# Mutational notes on a minibinder for a blue-light sensor domain

Target, the FAD containing sensors of blue-light domain protein from *Stenotrophomonas maltophilia*: MLHAFAYSSHMSAGLSDETLRQIVSGSAAFNRRVDVTGALLVDGQRFFQYIEGPPDGLEAVRRRIQDSRSHAAVTPVLDMAIGARAVPYWAMTRIETGQIVVSGLVNARWDEFGHSVPGMDQLVGLLRPHFPRIGTVEPPRAPA

Starting design, an 85-residue minibinder: MEAYFENLEDLNFMARRLRDPEILRKFAGVGPEEYADFAESMFKNYFENTLGADRLSEEEKAEILRQIAEYRDEVLAAMEKAAAQ

The structures and the effects of every mutation below come from computation, not from experiment.

## 1. Phe13, Phe38 and Tyr46

With leucine in place of Phe13, proline in place of Phe38 and leucine in place of Tyr46 introduced, the predicted affinity of the binder for the target falls steeply. In the starting design, Phe13 on helix 1 lies against the target's Arg32, Thr37, Trp90 and Ala91. On helix 3, Phe38 covers the target's Pro132 and Ile134, while Tyr46 rests on Trp90 and Thr93 and hydrogen-bonds to the backbone of Met92. The variant's own contacts cannot be read with confidence. Proline tends to break helices, so the mutation at Phe38 may contribute, but the three are not separated. The starting design remains the current lead.

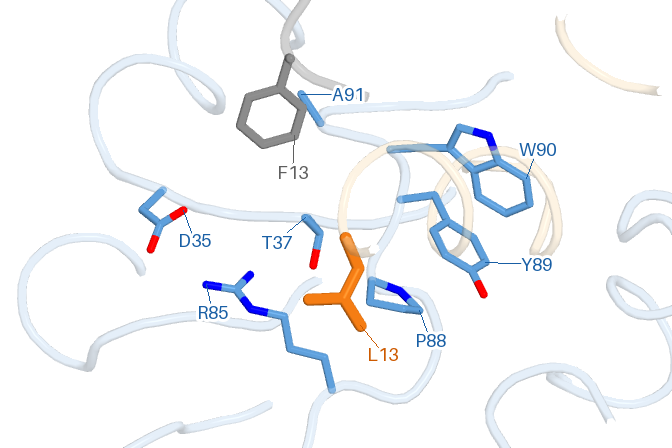
Leucine in place of Phe13, laid onto the earlier design's pose, with the old side chain in gray, the new one in orange and target residues, including Thr37, Trp90 and Ala91, in blue. These views use one predicted model apiece and draw its polar contacts as dashes; the text counts only contacts that most of the models share.

## 2. Phe27, Glu34 and Gly52

Introduce proline in place of Phe27, methionine in place of Glu34 and aspartate in place of Gly52, and what you get is a large predicted decline in binding. Phe27, on helix 2, fills a greasy patch made by the target's Ile134 and Val137. Glu34, on helix 3, also lies against Ile134, and Gly52, in a loop, only comes near the target's Arg21. No reliable placement emerges for the new side chains. Proline removes the aromatic ring and probably strains helix 2, though the other two mutations could share the blame. The current lead is unchanged.

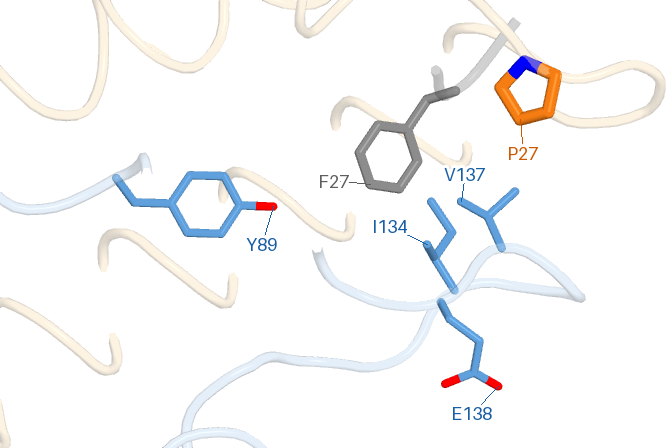
Proline in place of Phe27, laid onto the earlier design's pose, near the target's Ile134 and Val137.

## 3. Arg17, Met42 and Tyr46

Note on asparagine in place of Arg17, leucine in place of Met42 and histidine in place of Tyr46: predicted binding stays about where it was. Arg17, on helix 1, lies along the target's Arg85, Pro88 and Tyr89 and hydrogen-bonds to the backbone of Pro88; Asn17 gives up the packing but hydrogen-bonds to the backbone of both Pro88 and Tyr89. On helix 3, Leu42 keeps Tyr89 and exchanges Pro132 for Trp90 and Phe131. His46 still rests on Trp90 and Thr93, and trades the bond to Met92's backbone for one to Thr93. Losses and gains appear to balance. With no gain to carry forward, the starting design stays in place.

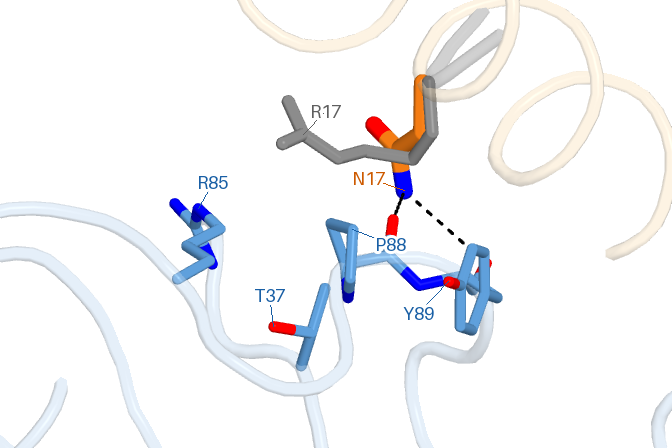
Asparagine in place of Arg17, near the target's Arg85, Pro88 and Tyr89.

## 4. Asp10 and Val30

If the binder is given glutamate in place of Asp10 and alanine in place of Val30, it will likely bind the target worse. Asp10, on helix 1, forms a salt bridge with the target's Arg32, and Val30, in the loop before helix 3, covers part of Ile134. The model does not settle on dependable new contacts. Glutamate keeps the negative charge, whereas alanine offers less greasy surface to Ile134, which may matter here; the pair is not separated. The current lead stands.

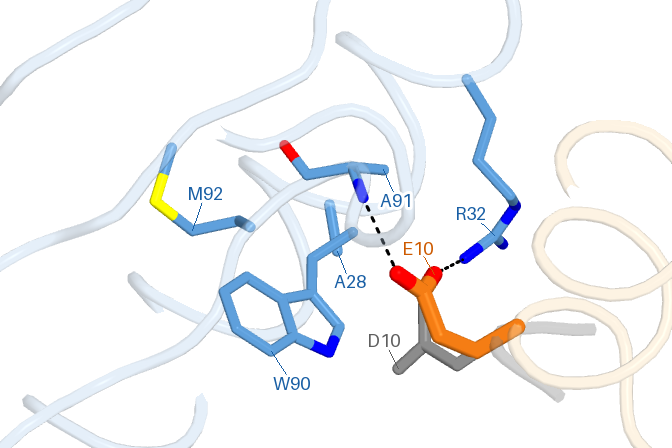
Glutamate in place of Asp10, near the target's Arg32, Trp90 and Ala91.

## 5. Glu6 and Lys26

Tried aspartate in place of Glu6 and proline in place of Lys26; binding to the target drops, per model. Glu6, on helix 1, hydrogen-bonds to the target's Ser25, and the shorter Asp6 keeps that bond. Lys26, on helix 2, only skirts the target's Val137, Glu138 and Pro140, and Pro26 touches nothing steadily. Since the contact at position 6 survives, strain from a proline within helix 2 is a plausible cause, though not a proven one. Neither mutation is kept.

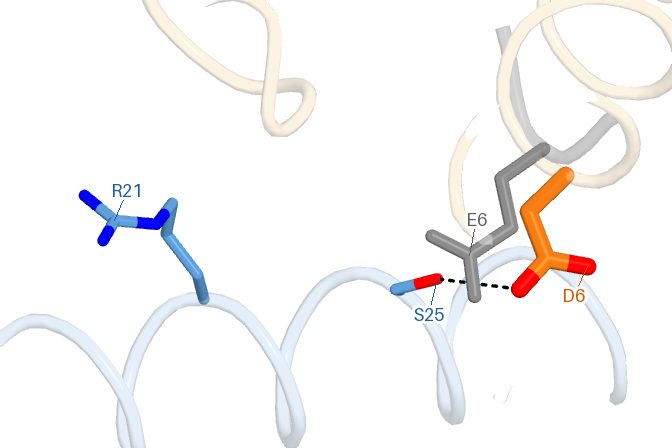
Aspartate in place of Glu6, near the target's Arg21 and Ser25.

## 6. Asp10 and Arg17

With glutamate in place of Asp10 and methionine in place of Arg17, the overall complex is predicted to be more loosely bound. The lead pairs Asp10 with the target's Arg32 and uses Arg17 both to cover Arg85, Pro88 and Tyr89 and to hydrogen-bond to the backbone of Pro88. How the replacements sit is unclear. Methionine can still offer greasy surface, but its side chain is a poor hydrogen-bonding partner, so the link to Pro88 is probably lost. The lead carries on unaltered.

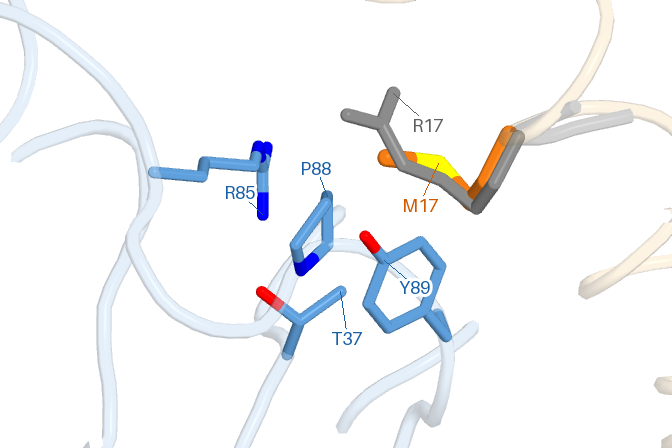
Methionine in place of Arg17, near the target's Arg85, Pro88 and Tyr89.

## 7. Glu9, Met14 and Tyr46

With leucine in place of Glu9, glutamate in place of Met14 and phenylalanine in place of Tyr46 introduced, the predicted affinity falls by a large margin. Glu9, on helix 1, forms a salt bridge with the target's Arg32; Met14, on the same helix, lies on Trp90; Tyr46 has the contacts described above. The new arrangement is not trustworthy enough to describe. Leucine removes a charge that suits Arg32, and glutamate puts one against the greasy Trp90, so both exchanges look unfavorable, without showing which weighs more. The current lead holds.

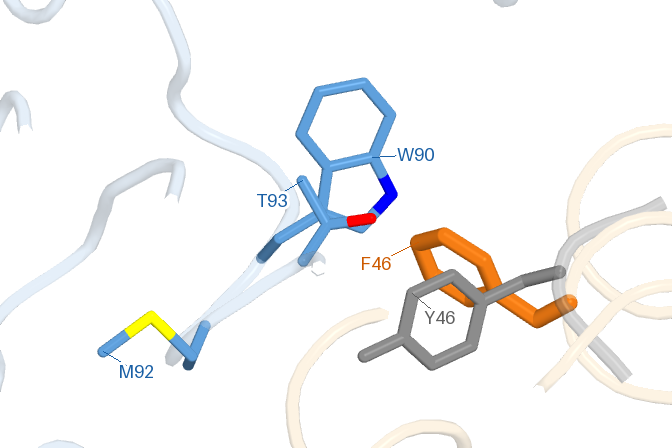
Phenylalanine in place of Tyr46, laid onto the earlier design's pose, near the target's Trp90, Met92 and Thr93.

## 8. Phe27 and Tyr35

Introduce tyrosine in place of Phe27 and leucine in place of Tyr35, and what you get is a large predicted decline in binding. Phe27 sits against the target's Ile134 and Val137, and Tyr35, on helix 3, merely comes close to Ile134. Contacts in the variant are uncertain. Tyrosine keeps the ring but adds a polar hydroxyl, which may be unwelcome beside two greasy side chains; the mutation at Tyr35 may matter as well. The lead is retained.

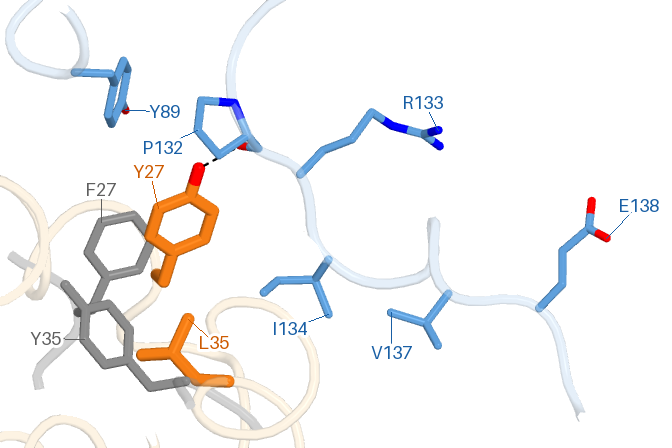
Tyrosine in place of Phe27 and leucine in place of Tyr35, near the target's Pro132, Ile134 and Val137.

## 9. Arg17 and Met42

Note on tyrosine in place of Arg17 and tryptophan in place of Met42: predicted binding goes down sharply. Arg17 covers the target's Arg85, Pro88 and Tyr89, and Met42 lies against Tyr89 and Pro132, so both mutations fall around Tyr89. The model gives no firm view of either new side chain. Two bulky rings may simply be too large for this area, but that is a guess from size alone. The starting design is still the current lead.

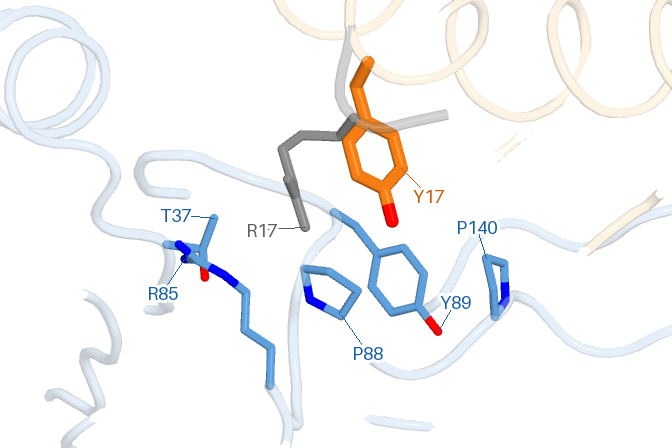
Tyrosine in place of Arg17, near the target's Arg85, Pro88 and Tyr89.

## 10. Asn45 and Tyr46

If the binder is given arginine in place of Asn45 and histidine in place of Tyr46, it will likely bind the target better. Asn45, on helix 3, only grazes the target's His130. Arg45 lies on Pro132 and hydrogen-bonds to the backbone of Pro129 and Phe131. His46 stays on Trp90 and Thr93 but loses Tyr46's bond to the backbone of Met92. The long, polar arginine probably supplies much of the gain, though it was not tested alone. Both mutations enter the new current lead.

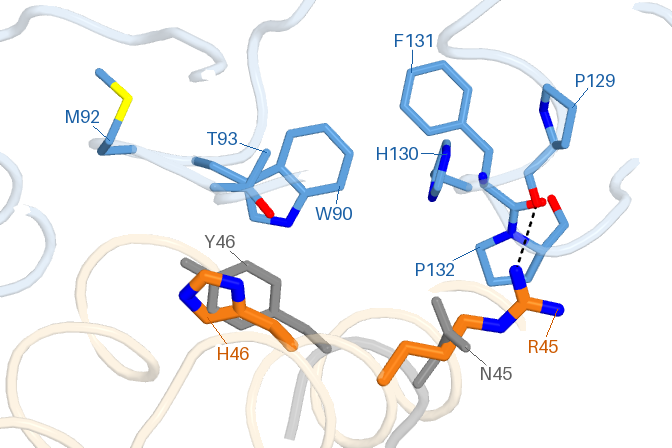
Arginine in place of Asn45 and histidine in place of Tyr46, near the target's Trp90, Thr93, Phe131 and Pro132.

## 11. Glu6, Phe13 and Ser41

Tried phenylalanine in place of Glu6, tyrosine in place of Phe13 and asparagine in place of Ser41; binding to the target drops sharply, per model. In this lead Glu6 forms a salt bridge with the target's Arg32; Phe6 lies on Ser25 and Ala28 instead. Tyr13 keeps Arg32, Thr37 and Ala91 but loses Trp90. Ser41, on helix 3, touches Pro132, and Asn41 has no steady contact. Losing a negative charge opposite Arg32 is a likely part of the cost. The lead with Arg45 and His46 continues.

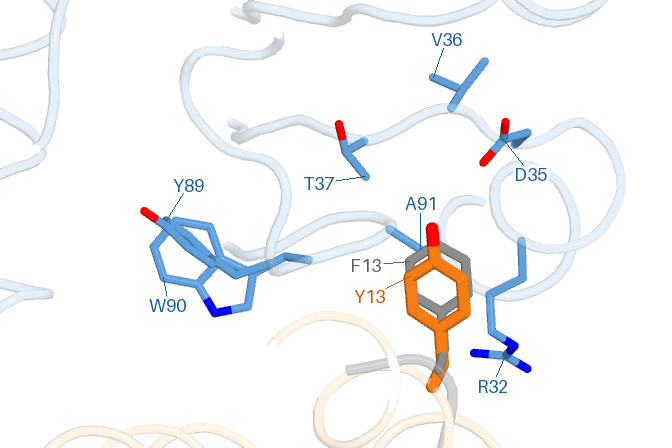
Tyrosine in place of Phe13, near the target's Arg32, Thr37, Trp90 and Ala91.

## 12. Glu6, Met14 and Met42

With aspartate in place of Glu6, isoleucine in place of Met14 and valine in place of Met42, the overall complex is predicted to be more loosely bound. Asp6 only approaches the target's Arg32, where Glu6 had a salt bridge. Ile14 still covers Trp90, and Val42 still covers Tyr89, Trp90 and Pro132, with its own backbone now hydrogen-bonded to Trp90. Elsewhere, Phe27 loses Val137 and His46 loses Thr93. Aspartate's shorter side chain may explain the lost salt bridge, but the combined result cannot be assigned to it. The lead does not change.

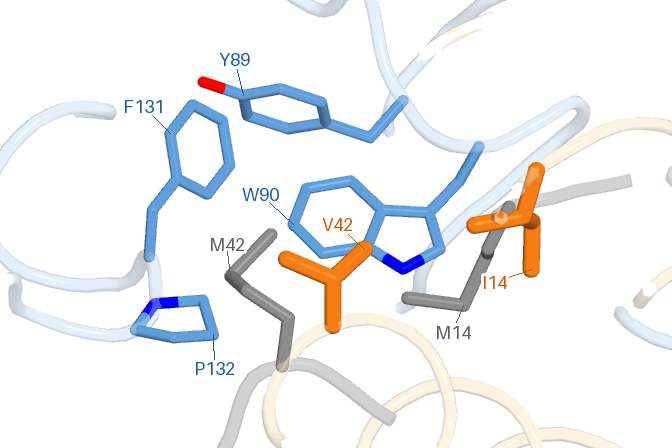
Valine in place of Met42 and isoleucine in place of Met14, near the target's Tyr89, Trp90 and Pro132.

## 13. Pro21, Met42 and Thr50

With glutamine in place of Pro21, leucine in place of Met42 and glutamine in place of Thr50 introduced, the predicted affinity of the binder for the target rises. Position 21, on helix 2, has no steady target contact before or after. Leu42 covers the same Tyr89, Trp90 and Pro132 as Met42. On helix 3, Thr50 hydrogen-bonds to the target's Thr93; Gln50 keeps that bond, adds one to the backbone of Arg94, and lies on both residues. Glutamine's longer polar side chain plausibly helps, although the mutations came together. All three join the current lead.

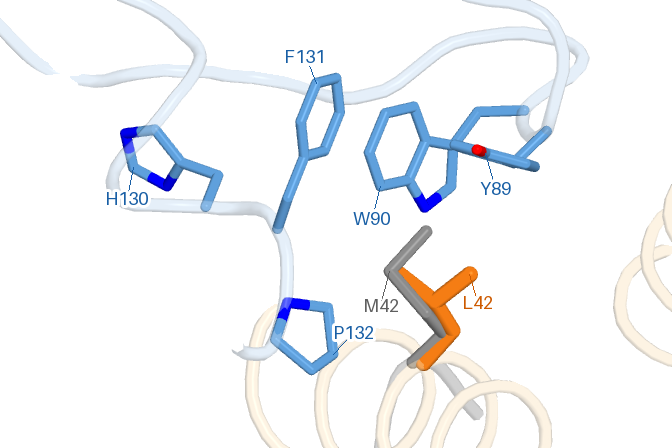
Leucine in place of Met42, near the target's Tyr89, Trp90 and Pro132.

## 14. Ala3 and Glu9

Introduce glutamate in place of Ala3 and alanine in place of Glu9, and what you get is a predicted improvement in binding. Position 3, at the start of helix 1, touches nothing on the target either way. In this lead Glu9 is merely near the target's Arg32, having lost the salt bridge seen in the starting design, and Ala9 is no closer. The contacts do not account for the gain. Both mutations are carried forward.

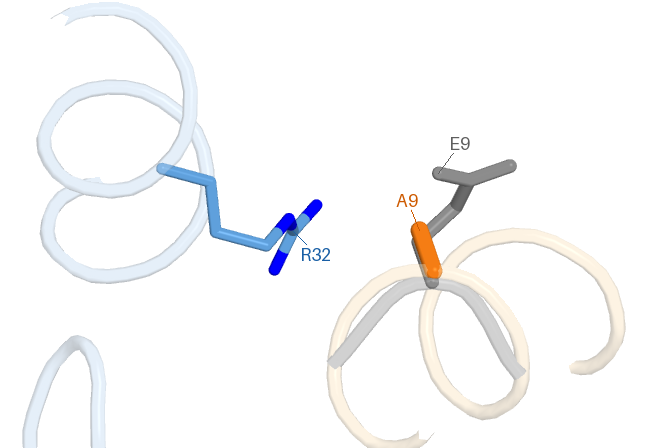
Alanine in place of Glu9, near the target's Arg32.

## 15. Arg17, Asp20 and Ala77

Note on asparagine in place of Arg17, arginine in place of Asp20 and glutamate in place of Ala77: predicted binding goes down by a wide margin. Asn17 holds the hydrogen bond to the backbone of the target's Pro88 but loses the packing on Arg85 and Tyr89. Asp20, in the loop after helix 1, has no steady contact; Arg20 forms a salt bridge with the target's Asp35 yet also sits close to Arg85, a like charge that may offset it. Position 77 stays clear of the target. Gln50 also loses its contacts with Thr93. The lead is left as it was.

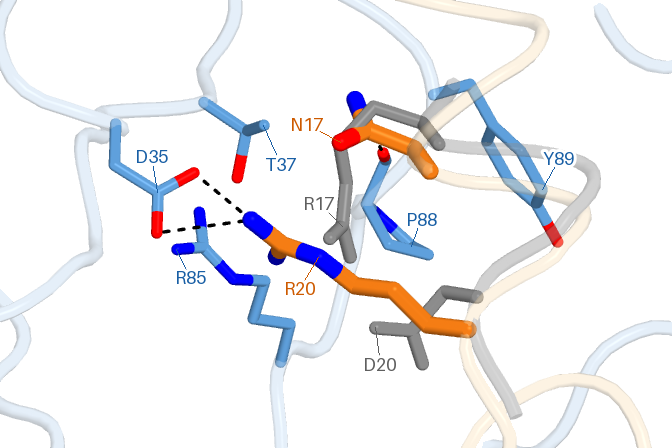
Asparagine in place of Arg17 and arginine in place of Asp20, near the target's Asp35, Arg85, Pro88 and Tyr89.

## 16. Asp10, Asp20 and Ala69

If the binder is given glutamate in place of Asp10, arginine in place of Asp20 and glutamate in place of Ala69, it will likely bind the target much worse. Glu10 keeps the salt bridge with the target's Arg32 and adds a hydrogen bond to the backbone of Ala91. Arg20 again meets both Asp35 and Arg85, and position 69 makes no steady contact. The whole binder shifts, however: Arg17 leaves Tyr89, Glu34 leaves Ile134 and Gln50 leaves Thr93. Those losses may outweigh the local gains. The current lead survives.

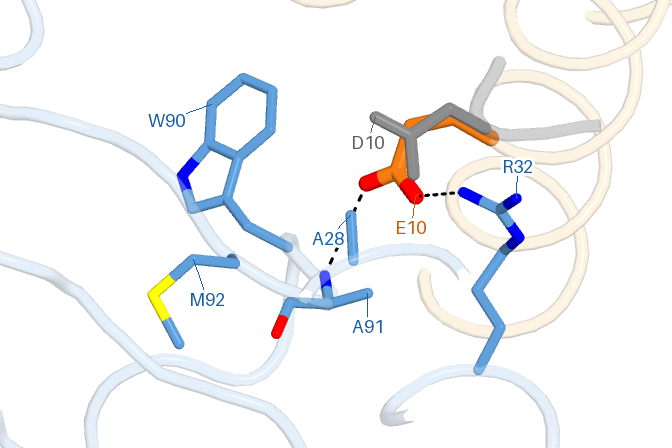
Glutamate in place of Asp10, near the target's Arg32, Trp90 and Ala91.

## 17. Asp10 and Arg17

Tried glutamate in place of Asp10 and asparagine in place of Arg17; binding to the target drops, per model. Glu10 again pairs with the target's Arg32 and bonds to the backbone of Ala91. Asn17 hydrogen-bonds to the backbone of Pro88 and Tyr89 but no longer packs there. The binder's Arg16 gains a salt bridge with Asp35, while Arg45 loses its bond to the backbone of His130. The smaller side chain at position 17 covers less of the target, a possible reason for the drop. The lead remains.

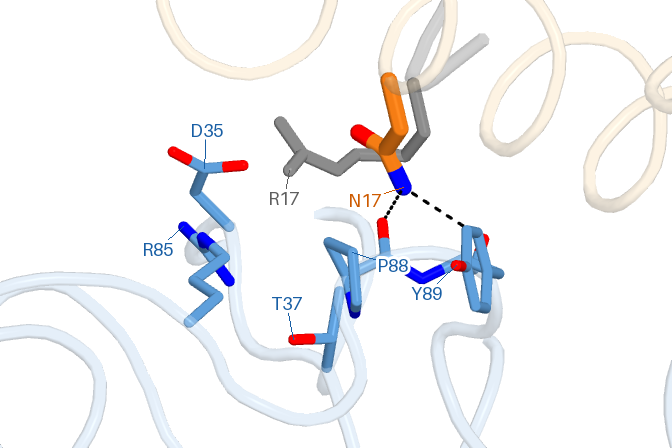
Asparagine in place of Arg17, near the target's Arg85, Pro88 and Tyr89.

## 18. Asp10 and Asp20

With glutamate in place of Asp10 and arginine in place of Asp20, the overall complex is predicted to be far more loosely bound. The lead has Asp10 bridged to the target's Arg32 and Asp20 free of steady contacts. The new contacts cannot be read reliably. This pair also appears in variant 16, so the mutation at Ala69 is not needed for a large predicted loss. Placing another positive charge near Arg85 may be part of the problem. Neither mutation is adopted.

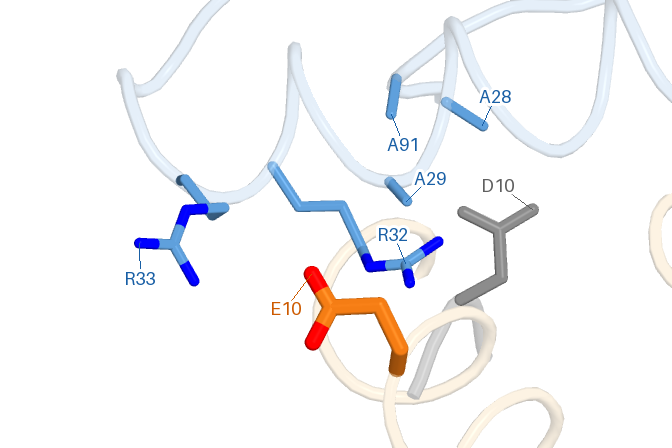
Glutamate in place of Asp10, laid onto the earlier design's pose, near the target's Arg32 and Ala91.

## Final design and what this target wants

The best design is the lead set by variant 14, with a large predicted gain over the start: MEEYFENLADLNFMARRLRDQEILRKFAGVGPEEYADFAESLFKRHFENQLGADRLSEEEKAEILRQIAEYRDEVLAAMEKAAAQ

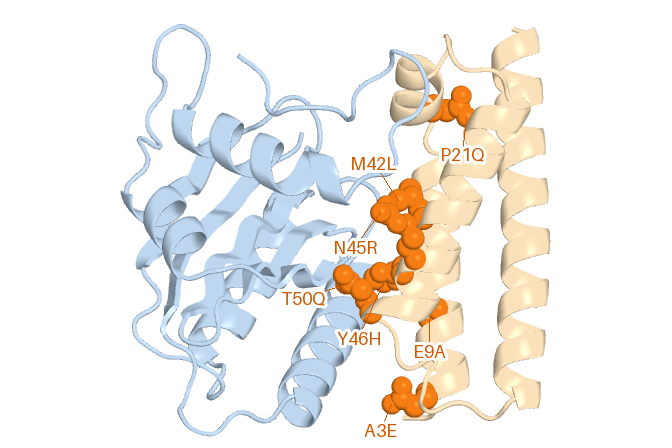
The whole final complex, with the target in pale blue, the binder in pale orange and the side chains that differ from the start as orange spheres.

The predictions favor acids on helix 1 facing the target's Arg32: Glu6 and Asp10 both form salt bridges there. Shortening Glu6 or lengthening Asp10 only ever appears in losing combinations, so neither is condemned alone. Phe13 and Met14 supply greasy cover for Trp90, and no replacement of either improves the prediction. Arg17 serves best as a long side chain that both covers Pro88 and Tyr89 and hydrogen-bonds; asparagine there ties at best.

Further along, Phe27 and Phe38 suit the greasy stretch around Pro132, Ile134 and Val137. Position 42 favors a mid-sized greasy residue: leucine holds level or accompanies a gain, while valine and tryptophan accompany losses. On the same helix, Arg45, His46 and Gln50 arrive with gains, and polar side chains that can reach the target's backbone look useful at positions 45 and 50.

The predictions advise against proline within the helices and against arginine at position 20, near the target's Arg85, though each was tried only alongside other mutations. The gain from changing Ala3 and Glu9 remains unexplained, a reminder that visible contacts tell only part of the story.